Designing a nanobody against a Deinococcus IMPACT family protein

The target was a putative IMPACT (Imprinted ancient) family translation regulator from Deinococcus, possibly a single domain of it.

Target sequence: MNLGTGGLVRAYGGTAAACLSAAPRTLVRPRQTLTVSVPFEHVGALYHLLGTLDTVRGEETYGAHGVTLGAQLYPEDAGAFTRHLLDATRGAAVIEHGRGGA

Starting nanobody, numbered sequentially like the target: QVKLEESGGGLVQAGGSLRLSCAASGRTSDIHFDGWFRQTPGKERELVAAIKLRNGKMHYADSVKGRFTISRDNAKSTVYLQMNSLKPEDTAVYYCAALDLELGKLYWGPGTQVTVSS

The predicted pose of the binder on its target:
Amino acid sequence: MNLGTGGLVRAYGGTAAACLSAAPRTLVRPRQTLTVSVPFEHVGALYHLLGTLDTVRGEETYGAHGVTLGAQLYPEDAGAFTRHLLDATRGAAVIEHGRGGA
Amino acid sequence: QVKLEESGGGLVQAGGSLRLSCAASGRTSDIHFDGWFRQTPGKERELVAAIKLRNGKMHYADSVKGRFTISRDNAKSTVYLQMNSLKPEDTAVYYCAALDLELGKLYWGPGTQVTVSS
């Protein structure tokens, strides 16, 4: 989702402390890593679904019948991604969860 | 949208060569890869070769490495498969494919028959 616009700023009557804490510039959230494999007939669905999310993708590897791809997603997206991909591929997708993201 | 059409298939004797072409129309700038697949009766369609648009990286099935070469002519929107040292096992319908990343869609051509006689 969108980063907040500087987070919550508490109003302080006459103190300088609020100014130093008021402007976070970037909120970094960890992603989790999924290793995803799909048959070639479902590669379009995989790429479409990843394109709807804020992801970091690794290099594809190809097999005779499909594509394997590493992807880093925010934890709140991973469950829905997994369900939607399994639905779109009629259960043919293979999804392995890794350790926490980089 | 994207239309793909293969040509260059036919009958050839073992040890011979063929060059397949895949002409594309309606391509967008966001094609992710182009590939060649083949299918024999009773088997699943399998990847033969792929080339990524962005970096030109190529992949080949083990069974064709050193014999087949994929290439692309961006000016003509055409992808080629040069097939040398053909074997009877290479007999199949060959399909080209393209992934349109912007639409999230994988496109296929109608296929071209390659028959390698012994």

All structures and binding effects described here were computed, not measured.

Trial 1. Lys52Asn in the binder's CDR2, together with Leu106Met in CDR3, was predicted to favor binding. Lys52 had formed a salt bridge with target Glu60; Asn52 instead hydrogen-bonded to that residue's backbone and lay against target Tyr62. Leu106 had only grazed target Phe40, whereas the flexible Met106 packed against it. The pose also shifted, bringing binder Phe33 onto Phe40 and letting binder Arg54 take over the salt bridge, so neither change could be credited alone. This variant became the current lead.

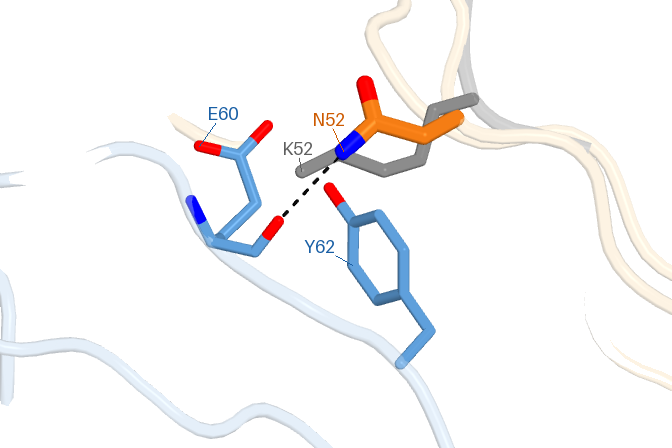
Lys52Asn near target Glu60 and Tyr62, with the old binder laid onto the new pose, the old side chain gray, the new one orange and target residues blue. In every panel, a dashed line is a polar contact in that particular model; some don't hold up in repeat predictions, and the text doesn't count them.

Trial 2. Predicted affinity after Arg54Glu in CDR2 stood below that of the current lead. Arg54 had been salt-bridged to target Glu60, while Glu54 only brushed target Arg57. The pose moved, and binder Asn52 lost its hold on target Glu60 and Tyr62. Reversing a charge that was in use probably cost more than it returned, and the change was dropped.

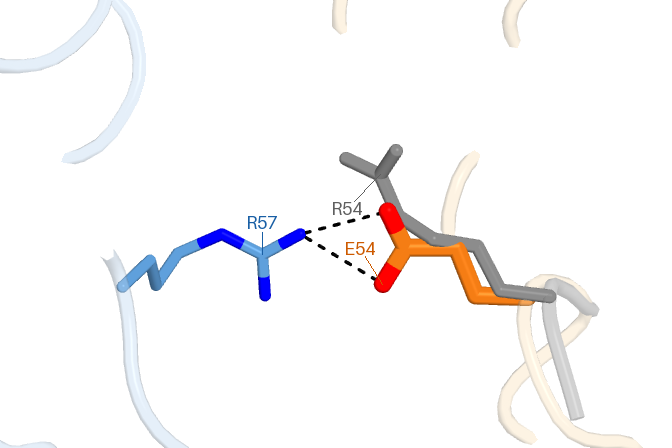
Arg54Glu near target Arg57, with the old binder laid onto the new pose.

Trial 3. Introduced together, Phe33Ile in CDR1, Asn52Arg and His59Leu in CDR2, and Leu99Ile in CDR3 were a large predicted setback. The original residues had between them contacted target Phe40, Val43, Glu60, Tyr62 and Gly63, a broad stretch of the site. The variant could not be placed on the target with confidence, so the damage could not be traced to any one change. None was kept.

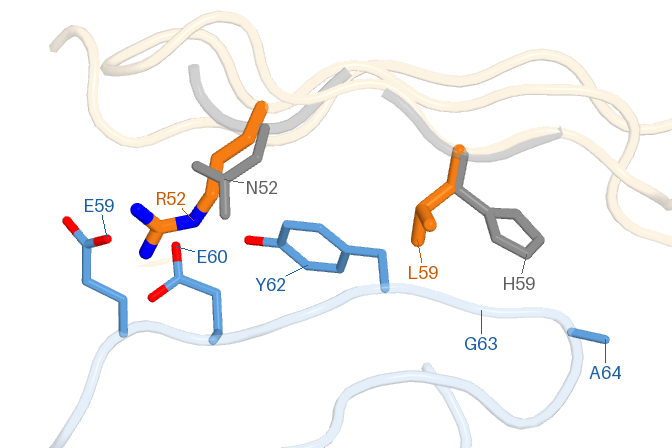
Asn52Arg and His59Leu near target Glu60, Tyr62 and Gly63, with the variant laid onto the earlier pose.

Trial 4. Phe33Leu in CDR1 disfavored binding in the prediction. Phe33 had rested against both target Phe40 and Tyr62, but the smaller leucine reached only Tyr62. As the pose shifted, binder Asn52 and Arg54 also lost their polar links to target Glu60. An aromatic ring seemed better able to span the target's two rings, and Phe33 stayed.

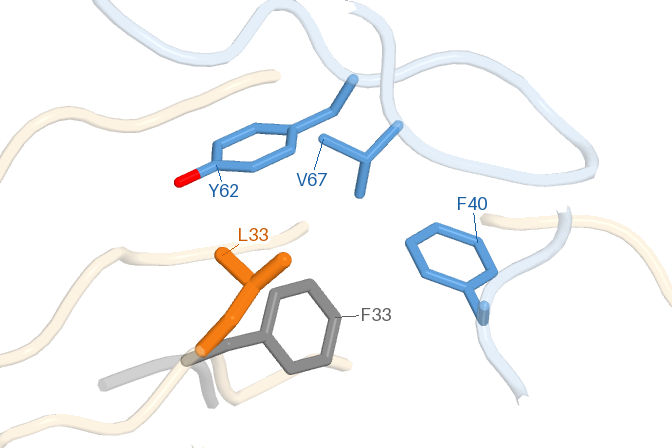
Phe33Leu near target Phe40 and Tyr62, with the old binder laid onto the new pose.

Trial 5. Computed affinity after Gly104Tyr in CDR3 rose above that of the current lead. Glycine, having no side chain, had made only glancing contact with Val43 and Gly44 on the target's helix. Tyr104 packed against target Gly44, Tyr47 and His48, plausibly because a glycine in a helix leaves room for a flat ring to lie close. The pose adjusted, with binder His32 gaining a hydrogen bond to target Glu60 and binder Asn52 losing its bond to that residue's backbone. The change was carried forward.

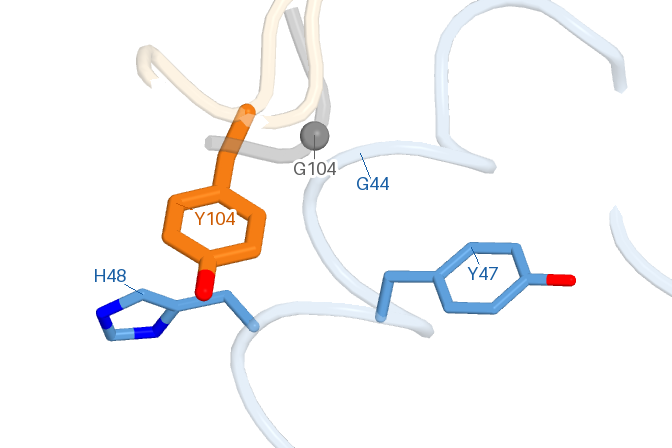
Gly104Tyr near target Gly44, Tyr47 and His48, with the old binder laid onto the new pose.

Trial 6. His32Arg in CDR1 with His59Met in CDR2 was a major setback for predicted binding. His32 had packed against target Tyr47 and hydrogen-bonded to target Glu60, while His59 had leaned on target Tyr62. No reliable pose emerged for the variant. Trading compact rings for long, flexible chains may have spoiled the fit, but the two effects could not be separated. Both histidines remained.

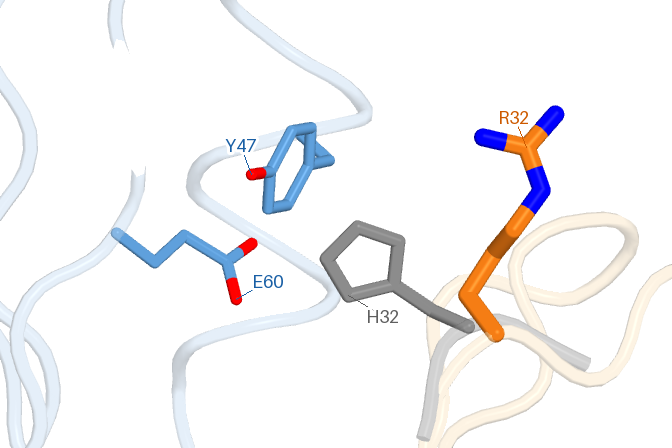
His32Arg near target Tyr47 and Glu60, with the variant laid onto the earlier pose.

Trial 7. Asn52Gln in CDR2 with Tyr104Trp in CDR3 was predicted to disfavor binding. Gln52 kept the asparagine's hydrogen bond to target Tyr62 and added another to target Glu60. Trp104 covered target Gly44, Tyr47 and His48, just as tyrosine had. The contacts therefore did not explain the decline, and the pair was set aside.

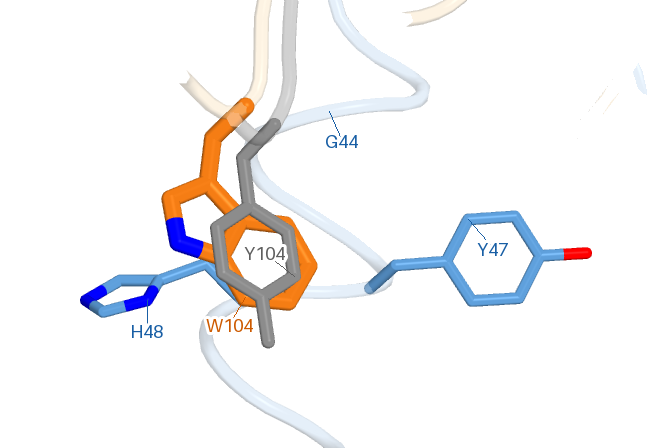
Tyr104Trp beside target Gly44, Tyr47 and His48.

Trial 8. Modelled affinity after Tyr104Leu fell far below that of the current lead. Leucine still touched target Gly44 and His48 but no longer reached Tyr47. Since this change came alone, it suggested that a hydrophobic side chain was not enough here and that the ring's reach and shape mattered. Tyrosine was retained.

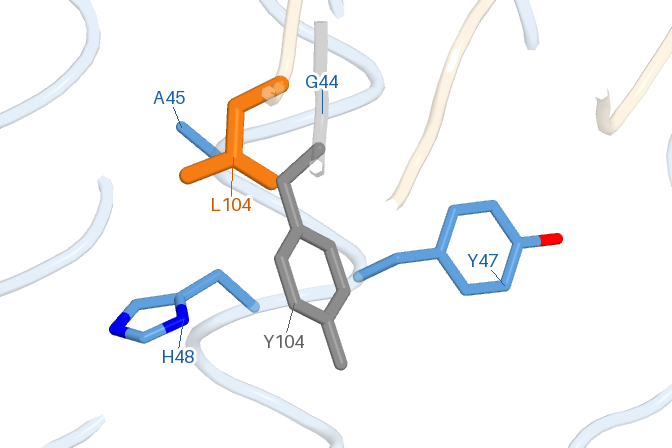
Tyr104Leu beside target Gly44, Tyr47 and His48.

Trial 9. Glu102Ala and Tyr104Ser, both in CDR3, were together a large predicted setback. Position 102 made no lasting contact with either side chain. Ser104 merely skimmed target Glu41 and Gly44, giving up the tyrosine's packing along the helix, and several framework contacts with target Ala64 and His65 were lost or rearranged. The missing ring was the likelier cause, and neither change was kept.

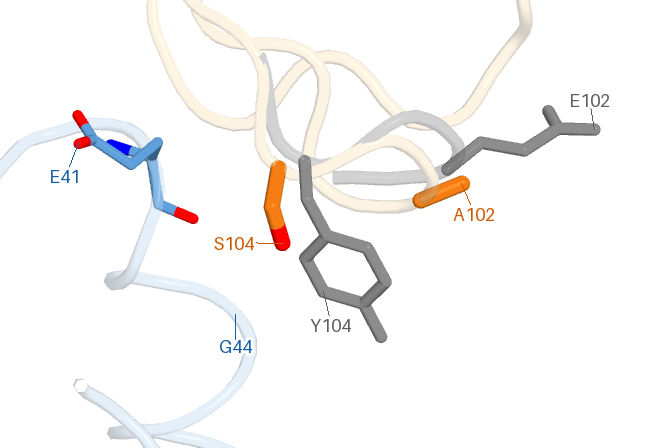
Tyr104Ser and Glu102Ala, with target Glu41 and Gly44 drawn and the old binder laid onto the new pose.

Trial 10. Tyr104Thr on its own strongly disfavored binding in the model. Where tyrosine had covered target Gly44, Tyr47 and His48, the variant gave no trustworthy pose from which to read contacts. A short, branched polar side chain was presumably a poor substitute on that surface. The current lead was unchanged.

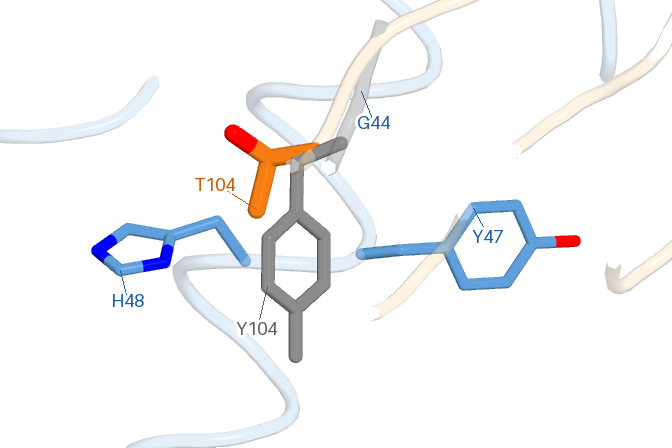
Tyr104Thr beside target Gly44, Tyr47 and His48.

Trial 11. Predicted affinity after Arg54Glu, now made in the design carrying Tyr104, stood above that of the current lead. Arg54 by this point hardly touched target Glu60. Glu54 formed a salt bridge with target Arg57, although it sat near the like charge of Glu60, and binder Glu44 gained a hydrogen bond to target His65. In trial 2 the same change had broken a salt bridge without making one, so its value apparently depended on the pose. This time it was carried forward.

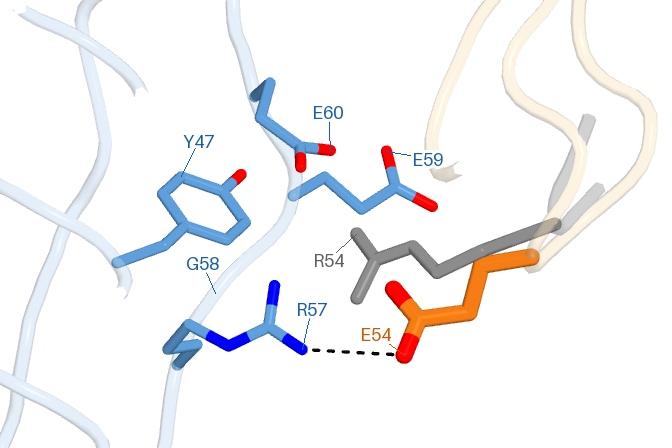
Arg54Glu near target Arg57 and Glu60.

Trial 12. Introduced into CDR1, His32Trp was a severe setback for computed binding. His32 had both packed against and hydrogen-bonded to target Tyr47 and Glu60, and the tryptophan variant had no dependable pose. Together with trial 6, this suggested that the position suited a small polar ring better than a larger side chain. His32 stayed.

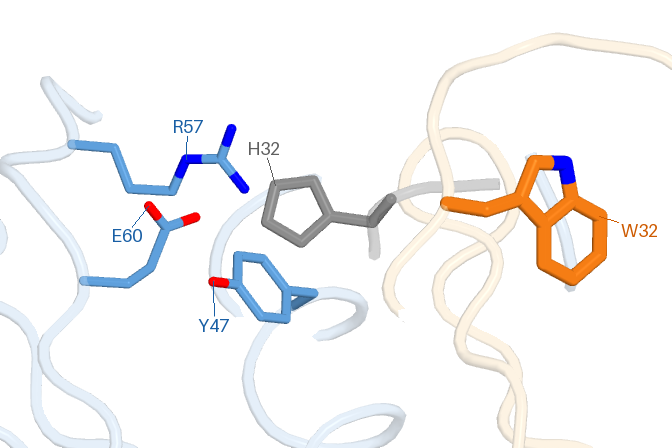
His32Trp near target Tyr47, Arg57 and Glu60.

Trial 13. Leu99Tyr with Tyr104Phe, both in CDR3, was predicted to disfavor binding strongly. Leu99 had sat loosely by target Val43 and Gly44, and Tyr104 had packed along the same helix. The variant could not be positioned with confidence, leaving it unclear whether the tyrosine at 99, the lost hydroxyl at 104 or both were responsible. The pair was discarded.

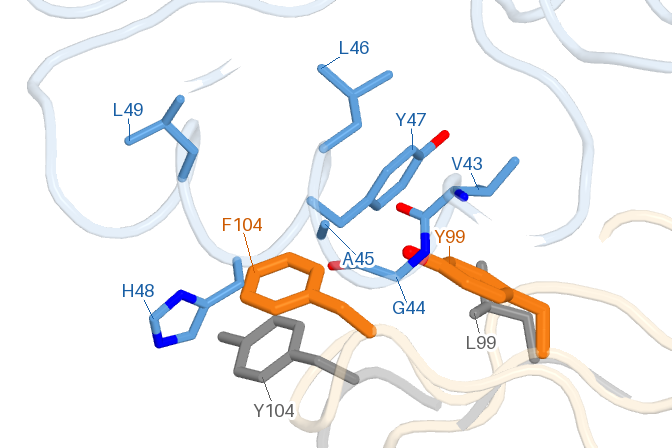
Tyr104Phe and Leu99Tyr near target Val43, Gly44, Tyr47 and His48, with the variant laid onto the earlier pose.

Trial 14. Expected affinity after Tyr104Gln lay far below that of the current lead. Glutamine kept contact with target Gly44 but not with Tyr47 or His48. Binder His32 also lost its hydrogen bond to Tyr47, and binder Arg45 its backbone bond to target His65. New packing elsewhere evidently did not make up for this, and the change was dropped.

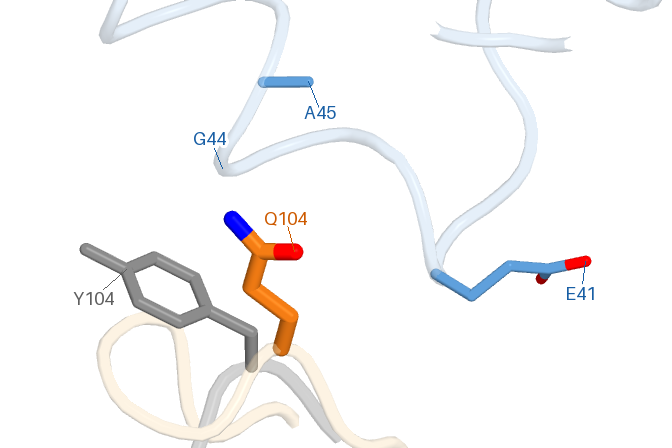
Tyr104Gln near target Glu41, Gly44 and Ala45, with the old binder laid onto the new pose.

Trial 15. Lys57Arg and His59Phe in CDR2, with Tyr104Trp and Met106Tyr in CDR3, were a large setback for predicted binding. Binder Lys57 had formed a salt bridge with target Glu59, while His59, Tyr104 and Met106 had packed on target Tyr62, the helix and Phe40, respectively. No credible pose was found. Every replacement was bulkier, so crowding was possible, but no single change could be blamed and none was kept.

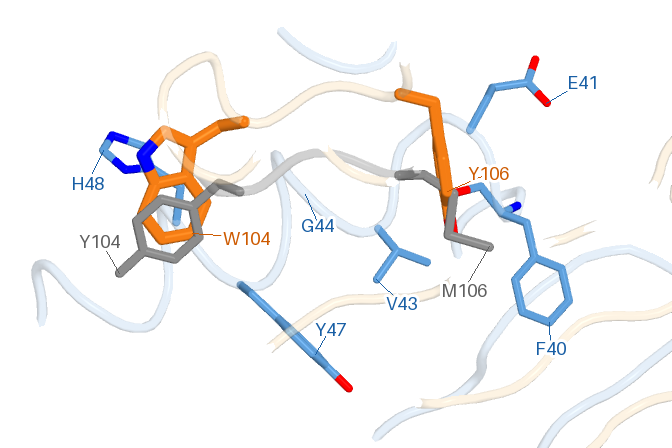
Tyr104Trp and Met106Tyr near target Phe40, Gly44, Tyr47 and His48.

Trial 16. Tyr104Met markedly disfavored binding in the prediction. Methionine reached target Tyr47 and His48 but left Gly44 uncovered. Binder Phe33 also came away from target Tyr62, and binder Glu44 from target His65. Leucine had missed Tyr47 and methionine missed Gly44, which suggested that neither could match the spread of a ring. Tyr104 remained.

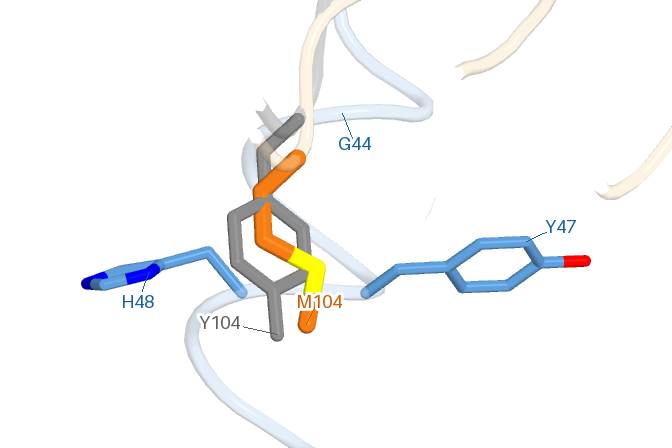
Tyr104Met beside target Gly44, Tyr47 and His48.

Trial 17. Computed affinity after Asp30Ser in CDR1, Glu54Asp in CDR2, and Glu102Ala and Tyr104Leu in CDR3 stood far below that of the current lead. Positions 30 and 102 had no stable target contact before or after. The shorter Asp54 lost the salt bridge to target Arg57, and Leu104 again missed target Tyr47. Tyr104Leu alone had been very costly in trial 8, so it may explain much of this result. The set was rejected.

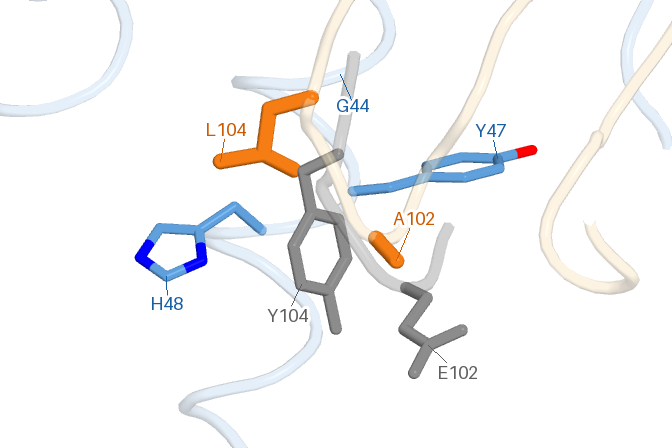
Tyr104Leu and Glu102Ala, with target Gly44, Tyr47 and His48 drawn.

Trial 18. Met58Pro in CDR2, with Leu99Phe, Asp100Ser and Leu103Asp in CDR3, was a predicted improvement for binding. Leu99 had only grazed target Val43 and Gly44, whereas Phe99 packed against both and against Tyr47. The other changed positions made no persistent target contact, though they could have altered loop shape. Binder Phe33 gained packing on Val43, while binder His32 lost its hydrogen bond to Tyr47. Fuller coverage of the helix by Phe99 was a plausible cause, but it was not tested alone. All four changes were kept.

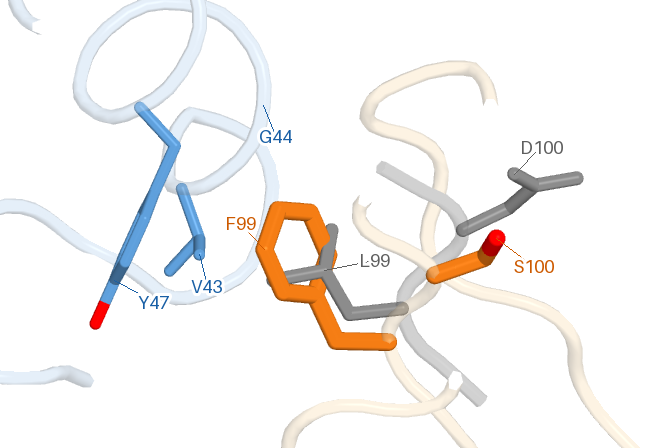
Leu99Phe and Asp100Ser, with target Val43, Gly44 and Tyr47 drawn.

The design from trial 18 was the best overall, with a confidently modelled interface and predicted binding far better than that of the start. It carried Lys52Asn, Arg54Glu, Met58Pro, Leu99Phe, Asp100Ser, Leu103Asp, Gly104Tyr and Leu106Met.

Final sequence: QVKLEESGGGLVQAGGSLRLSCAASGRTSDIHFDGWFRQTPGKERELVAAINLENGKPHYADSVKGRFTISRDNAKSTVYLQMNSLKPEDTAVYYCAAFSLEDYKMYWGPGTQVTVSS

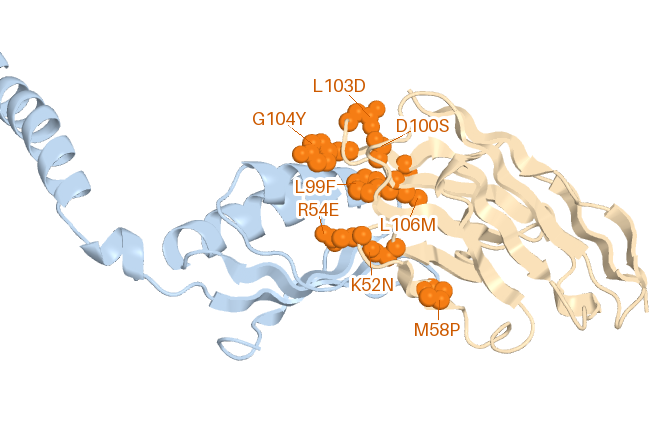
The final complex, with the target pale blue, the binder pale orange and side chains that differ from the start shown as orange spheres.

For this target, the predictions favored broad ring packing on the helix bearing Val43, Gly44, Tyr47 and His48. The clearest preference was for tyrosine at binder position 104, with Phe99 and Leu101 packing alongside it. Target Phe40 and Tyr62 offered a second hydrophobic surface, best spanned by an aromatic ring at binder position 33 and supported by binder Phe37, Leu47, Ala50, His59 and Met106.

Along the target's charged loop, the favored binder residues were His32 and Asn52 for hydrogen bonds to Glu60, Lys57 opposite Glu59, and a glutamate at 54, provided the pose let it reach Arg57. In the framework, binder Glu44, Arg45 and Leu47 hydrogen-bonded to target Ala64 and His65, though these positions were never varied. The predictions argued against small, aliphatic or non-aromatic polar side chains at binder position 104, leucine at 33, larger residues at 32, and reversing a charge that was already holding a salt bridge.